# Mutating a minibinder against endoribonuclease L-PSP

The target is endoribonuclease L-PSP from Lactobacillaceae: MKKAVATKQAPQALGPYSQAVVCGKMVYCSGQIGLDPKTNQLAKEVDQQAKQALHNLKAVLTATGTTPADVVKVTVFMTNIEDFQLVNQIYSQFFVDQQCLPARSAVGVQALPAGALVEIEAIAQKKKGSKSNE

The starting design is an 86-residue minibinder: NSGRSALAYYLRLVRAKNGRMDASDRRRIRVAARIAEADPSTYDGEYSSAVNDPELRAALRRAAGTDDLEEARRALREAREYLERQ

Here is the predicted structure of the unmutated complex.
């Protein structure tokens, strides 16, 4: 049985999708672009968009009862693949404390929603009993 | 010193083009300089002499030539601001 999860700490889902879906122990997060959830605006530069996209992703993970430490797979979409090293520096800071880094794909695409330069999605796995510390 | 920076990466690509920068190169180097400005210890100075532009090259070399993080930050800021004016 799958459950949809939503939080106001990430941009609202304004279409036929959920911010995340929890199915058993697995958490499937929608891709996040760098929209600020308060202003609904994108920063101009790709590094600031990546930072905001990861902040949005972290908010969604938290709402599912997971953290970045629980992420097992990430996909990074960029409209200019040559921006990868800029995005990668921001990305590395987001996972800086992890012993086991997530598996990752990084790809160039024609376009992203709202003219975004970068979009980041994640799959996470809940730890046994993680929800029980409520 | 702690790791490879995006700035060094993009400067290496410019060196492969004999120091010439197109608009995309300039944009990526400007953004990489801003990232390095936020944490100057990530910039190890590799390829600081790669660009043909003497003013940009001098700022990048000043950032690499000091172990004072605030001096490095100021030099990286100067590089970024110079690129914004171009």
């Amino acid at each position: 049985m799958k459950k949809a999860v939503a939080t106001k700490q990430a941009p609202q889902a304004l279409g036929p999708y959920s911010q995340a879906v929890v199915c058993g122990k697995m958490v499937y997060c929608s891709g996040q672009i760098g929209l600020d959830p308060k202003t609904n605006q994108l920063a101009k530069e790709v590094d600031q968009q990546a930072k905001q996209a990861l902040h949005n992703l972290k908010a969604v993970l938290t709402a599912t009862g997971t953290t970045p430490a629980d992420v097992v797979k990430v996909t990074v979409f960029m409209t200019n693949i040559e921006d990868f090293q800029l995005v990668n520096q921001i990305y590395s800071q987001f996972f800086v404390d992890q012993q086991c880094l997530p598996a990752r794909s990084a790809v160039g695409v024609q376009a992203l929603p709202a003219g975004a330069l970068v979009e980041i999605e994640a799959i996470a796995q809940k730890k046994k009993g993680s929800k029980s510390n409520e | 010193n702690s790791g490879r920076s995006a700035l060094a990466y993009y400067l290496r690509l410019v060196r492969a083009k004999n120091g010439r920068m197109d608009a995309s190169d300039r944009r990526r180097i400007r953004v990489a300089a801003r990232i390095a400005e936020a944490d100057p210890s990530t910039y190890d100075g590799e390829y600081s002499s790669a660009v043909n532009d003497p003013e940009l090259r001098a700022a990048l070399r000043r950032a690499a030539g000091t172990d004072d993080l605030e001096e490095a930050r100021r030099a990286l800021r100067e590089a970024r601001e110079y690129l914004e004016r171009q």

The site is a mostly helical patch on the target, where hydrophobic L86 sits among the acids E45, D47, E82 and D83 and the glutamines Q85 and Q89. The binder's first helix meets it with A6, Y9 and Y10. The second sets V31 and I35 against L86, while its R27, R28, R30 and R34 form salt bridges with the target's acids.

None of these binders has been made or tested, and all structures and binding effects are computed. Each design is built from the best one so far, the working design, and compared with it.

## Design 1: V31I

Binder V31, in helix 2, rests against target E45, D47 and L86. Changing it to isoleucine is predicted to improve binding greatly.

I31 touches the same residues, although binder Y10 stops packing against target E82. Isoleucine keeps valine's branched shape and adds a carbon, which probably fills the space beside L86 better. V31I joins the working design.

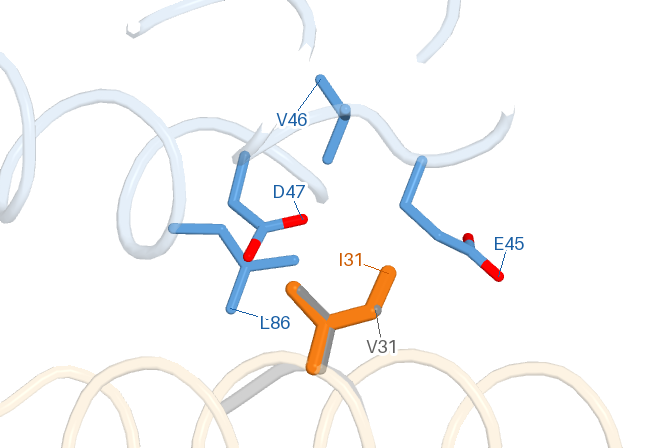
V31I, with the old side chain in gray, the new one in orange and target E45, V46, D47 and L86 in blue. Dashes in these pictures mark polar contacts in a single prediction; a bond that most other predictions lack is treated as absent in the text.

## Design 2: Y9S+R28K+R34D

In helix 1, binder Y9 lies against target Q85. In helix 2, R28 touches target E82 and L86 and pairs with D83, while R34 touches E45 and pairs with D47. With serine, lysine and aspartate in their places, the design is much less likely to bind, by the model.

No reliable bound structure emerges. Aspartate at 34 may be repelled by the nearby acids, and serine offers little packing surface, but the mutations' effects cannot be separated.

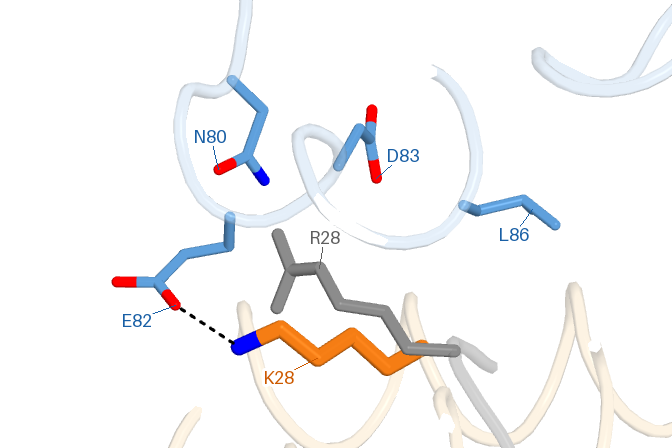
R28K beside target N80, E82, D83 and L86.

## Design 3: Y10F

Binder Y10, in helix 1, packs against target Q85 and L86 and hydrogen-bonds to the backbone of E82 and Q85. Phenylalanine keeps its ring without the hydroxyl. The modelled interaction gets far weaker.

The binder can no longer be placed with confidence. Since only the hydroxyl is removed, its hydrogen bonds appear to be an important anchor.

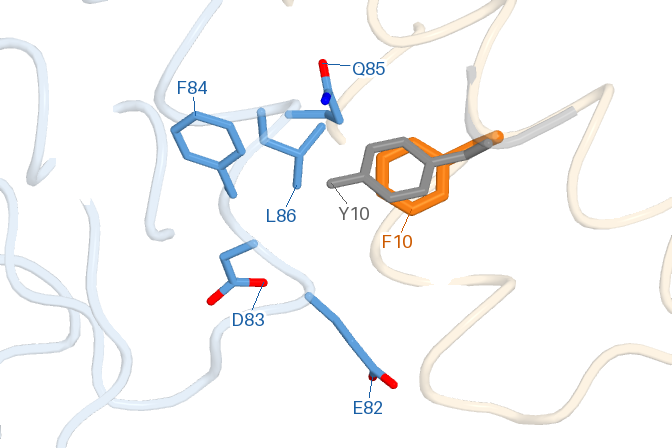
Y10F beside the target stretch from E82 to L86.

## Design 4: A6Y

Tyrosine replaces binder A6, a helix 1 residue that touches target Q85 and L86 and makes a backbone hydrogen bond to Q89. This is predicted to impair binding severely.

The model finds no convincing arrangement for the pair. Alanine's methyl group lets helices approach closely, and an aromatic ring probably does not fit.

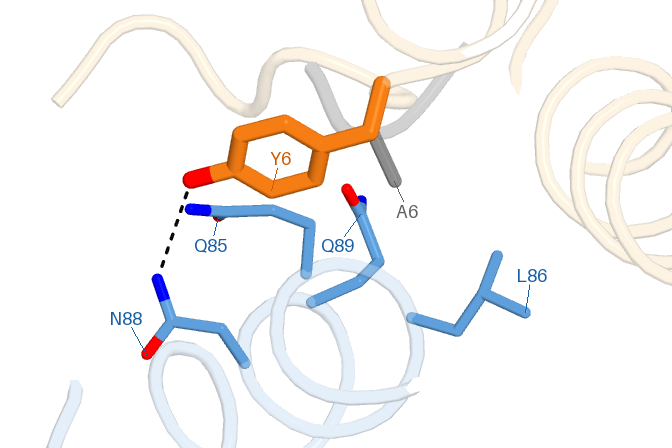
A6Y with target Q85, L86, N88 and Q89.

## Design 5: R28H

Binder R28 forms a salt bridge with target D83, hydrogen-bonds to the backbone of E82 and leans on E82 and L86. With histidine here, the model rates the design more likely to bind.

H28 packs against E82 and hydrogen-bonds to D83. These sparser contacts do not explain the gain, though a compact side chain may lose less freedom on binding than a long arginine. The working design now carries V31I+R28H.

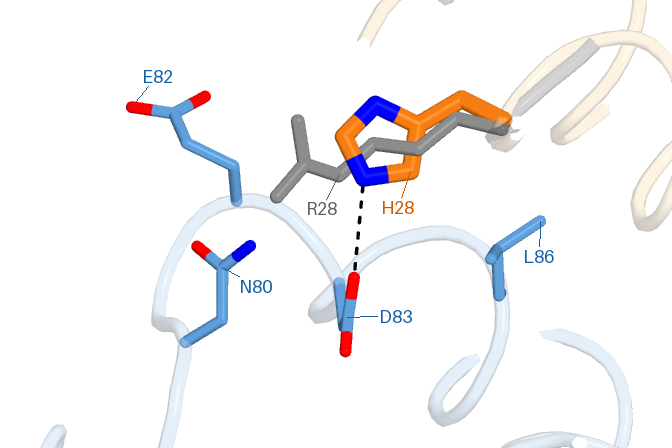
R28H beside target N80, E82, D83 and L86.

## Design 6: A6P+I35L+D44R

Binder A6 now touches target Q85, L86 and Q89, and I35, in helix 2, touches target D47, L86, Q89 and I90. Binder D44 lies in a loop with no lasting target contact. When they become proline, leucine and arginine, the modelled interaction gets weaker.

P6 loses L86, L35 loses I90, and R44 finds no steady partner. The hydrogen bonds from binder Y10 to the target's Q85 backbone and from binder T42 to target Q89 also disappear. The new shapes may shift how the binder sits, though no single mutation can be blamed.

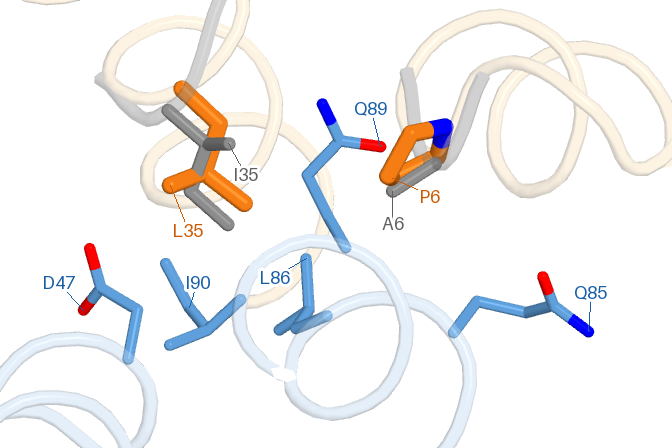
I35L and A6P with target D47, Q85, L86, Q89 and I90.

## Design 7: S5L+L7N+T42Q

Binder S5, in a loop, and L7, in helix 1, only graze target Q89, while the binder's loop residue T42 hydrogen-bonds to it. Substituting leucine, asparagine and glutamine is predicted to impair binding heavily.

The bound geometry is uncertain. Glutamine may be too long to reproduce the threonine's bond, or asparagine, a poor helix former, may unsettle helix 1. S5L could also contribute.

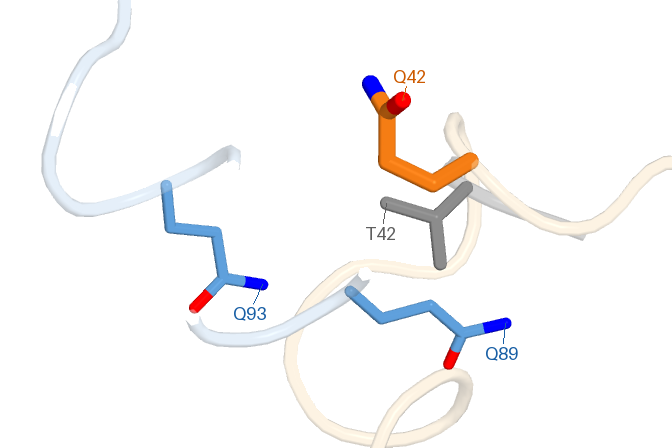
T42Q near target Q89 and Q93.

## Design 8: Y9D

Aspartate takes the place of binder Y9, which rests on target Q85. By the model, binding becomes far less likely.

D9 still touches Q85, but binder Y10 loses its bond to that residue's backbone, and binder T42 loses its bond to target Q89. The broad ring may hold the binder in position for these bonds, and a negative charge probably suits this acidic site poorly.

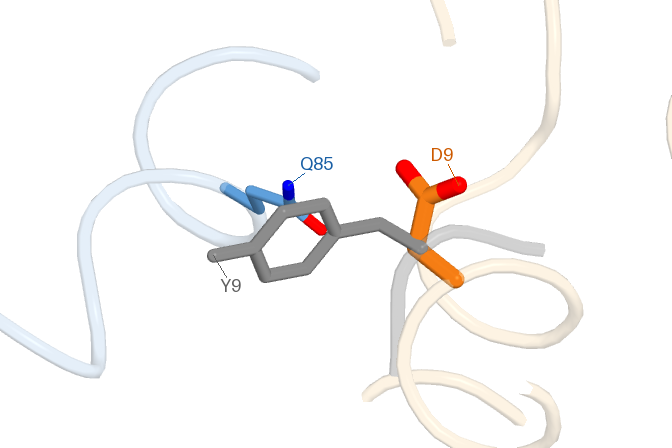
Y9D next to target Q85.

## Design 9: I35S

Binder I35 spans target D47, L86, Q89 and I90. Shortening it to serine makes the modelled interaction much weaker.

S35 only brushes D47 and Q89, and the hydrogen bond from binder T42 to Q89 is gone. A small polar side chain presumably cannot cover the hydrophobic surface of L86 and I90.

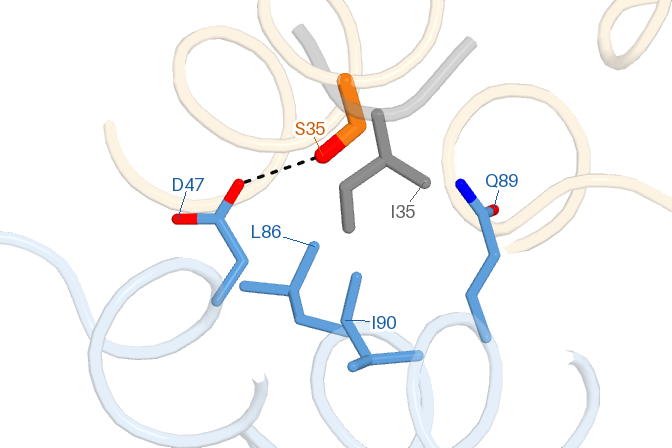
I35S with target D47, L86, Q89 and I90.

## Design 10: A6L+Y9F+R34E

Leucine replaces binder A6, beside target Q85, L86 and Q89. Phenylalanine replaces Y9, beside target Q85, and glutamate replaces R34, the salt-bridge partner of target D47. Together they are predicted to impair binding sharply.

There is no dependable structure to inspect. Crowding at position 6 would agree with design 4, and E34 would bring a negative charge toward target E45 and D47. The effect of Y9F alone is unknown.

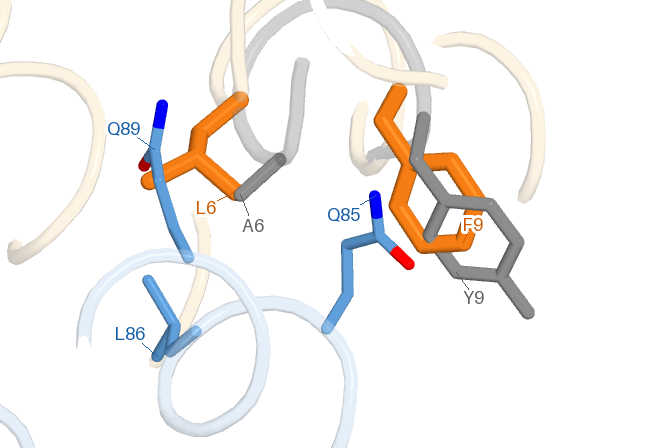
A6L and Y9F with target Q85, L86 and Q89.

## Design 11: A32I

Binder A32, in helix 2, makes only glancing contact with target L86. With isoleucine there, the design is far less likely to bind, according to the model.

The binder's position on the target is left unresolved. A light contact need not mean spare room: the branched side chain may crowd L86 or the binder's own helices.

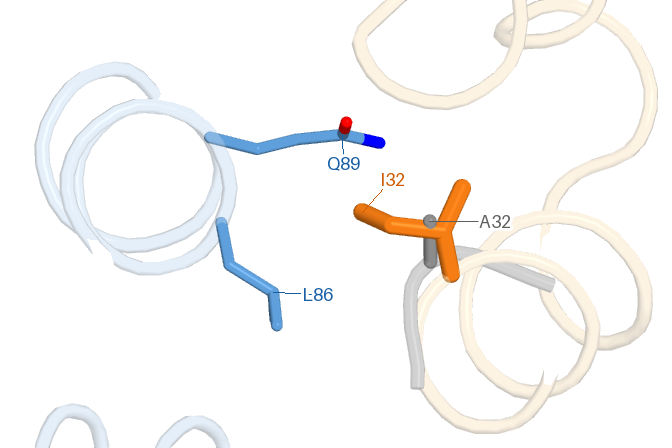
A32I near target L86 and Q89.

## Design 12: S5Q

Glutamine replaces binder S5, which skims target Q89 from just before helix 1. The modelled interaction weakens greatly.

No trustworthy complex is predicted, and the serine's faint contact does not explain why. Serine often caps the start of a helix, so its role may be to support the binder's own shape.

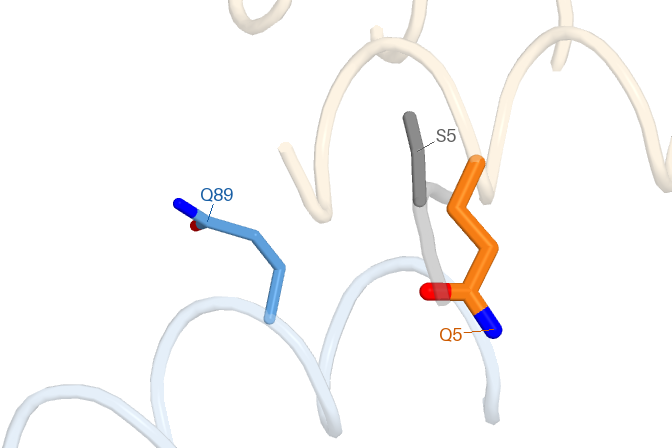
S5Q near target Q89.

## Design 13: A6Q

Binder A6, tucked against target Q85, L86 and Q89, becomes a flexible, polar glutamine. The mutation is predicted to impair binding greatly.

The model cannot settle on a placement. Glutamine and tyrosine differ in chemistry yet fare alike as single mutations, which points to size as the limit here.

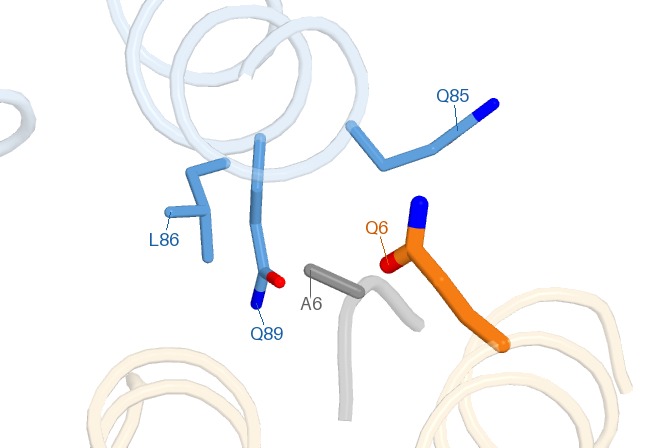
A6Q laid onto the earlier design's pose, with target Q85, L86 and Q89.

## Design 14: H28Y

Binder H28 sits against target E82 and hydrogen-bonds to D83. Exchanging it for tyrosine leaves the design much less likely to bind, by the model.

Y28 hydrogen-bonds to target N80 and D83 and packs against E82, D83 and L86, but binder Y10 loses its bond to the target's Q85 backbone. The larger rigid ring may gain local contacts by displacing that anchor, which compact histidine and flexible arginine both leave intact.

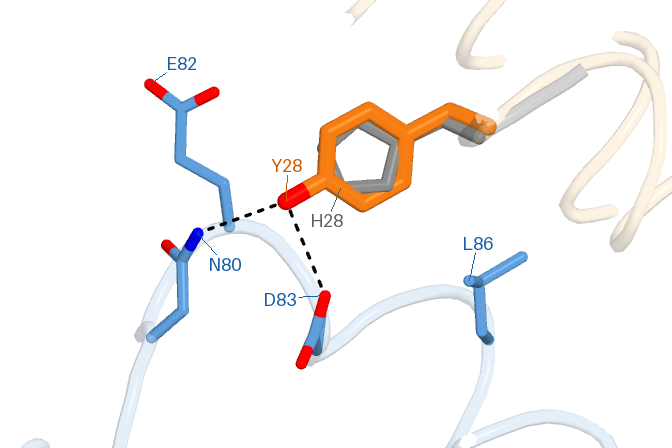
H28Y beside target N80, E82, D83 and L86.

## Design 15: Y10R

In the working design, binder Y10 hydrogen-bonds to the target backbone at E82, Q85 and L86 and packs against Q85 and L86. With arginine in its place, the modelled interaction gets far weaker.

No clear binding mode remains. Arginine can donate hydrogen bonds and complements the site's charge, so this result and Y10F suggest that the position needs both the ring and its precisely placed hydroxyl.

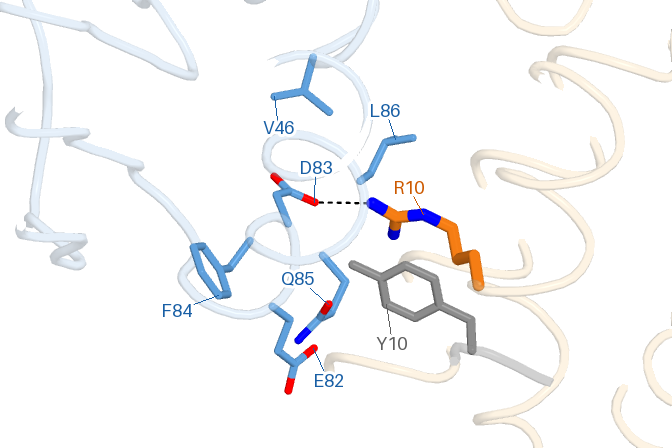
Y10R with target V46 and the stretch from E82 to L86.

## Design 16: R4E+N18G+S48A

Binder R4, N18 and S48 all lie in loops, and none keeps up a contact with the target. Changing them to glutamate, glycine and alanine is predicted to improve binding.

The new residues make no steady target contact either, so the contacts offer no explanation. The mutations may favor the binder's own fold, but none can be credited alone. All three enter the working design.

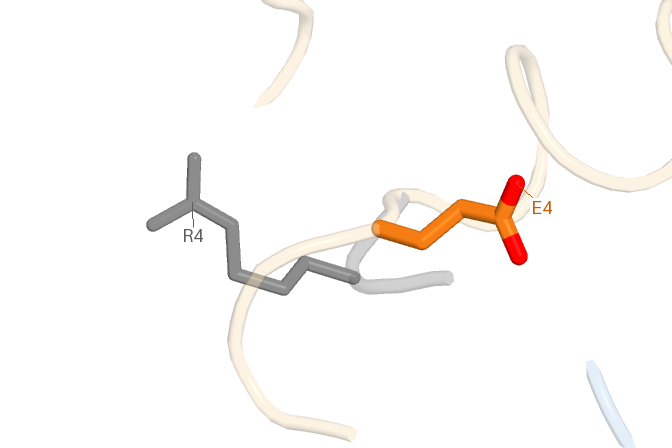
R4E, with no target residue close enough to be drawn.

## V31I+R28H+R4E+N18G+S48A

Design 16 is the best overall. It has a confidently modelled interface and is predicted to be far more likely to bind than the start.

Its sequence is: NSGESALAYYLRLVRAKGGRMDASDRRHIRIAARIAEADPSTYDGEYASAVNDPELRAALRRAAGTDDLEEARRALREAREYLERQ

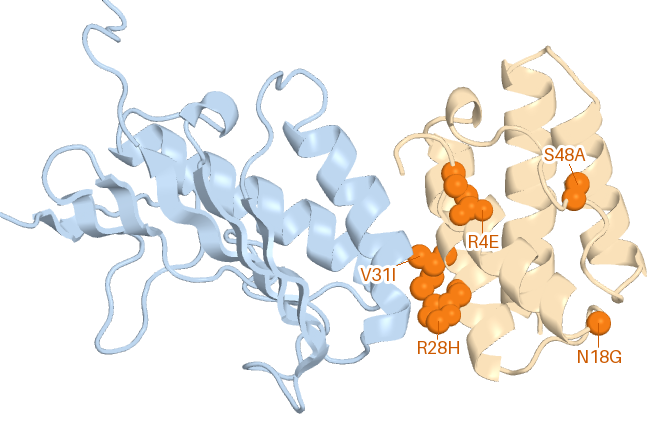
The final complex, with the target in pale blue, the binder in pale orange and the side chains that differ from the start as orange spheres.

## What this target wants from a binder

The predictions favor close hydrophobic packing around target L86, framed by polar contacts. On binder helix 1, that means a small alanine at 6, a tyrosine at 9 lying on target Q85, and a tyrosine at 10 whose hydroxyl reaches the target backbone.

On helix 2, they favor isoleucine at 31 and 35, alanine at 32, and a compact histidine at 28 bonded to target D83. The best design also keeps binder R27, R30 and R34 paired with target D83, E45 and D47, and binder T42 bonded to target Q89, although no single mutation tests these four.

The predictions argue against bulk at binder positions 6 and 32, tyrosine at 28, serine at 35, replacing S5 or Y10, and an acid at 9 or, less certainly, 34. Extra contacts at one position seem a poor trade when they disturb the hydrogen bonds of Y10.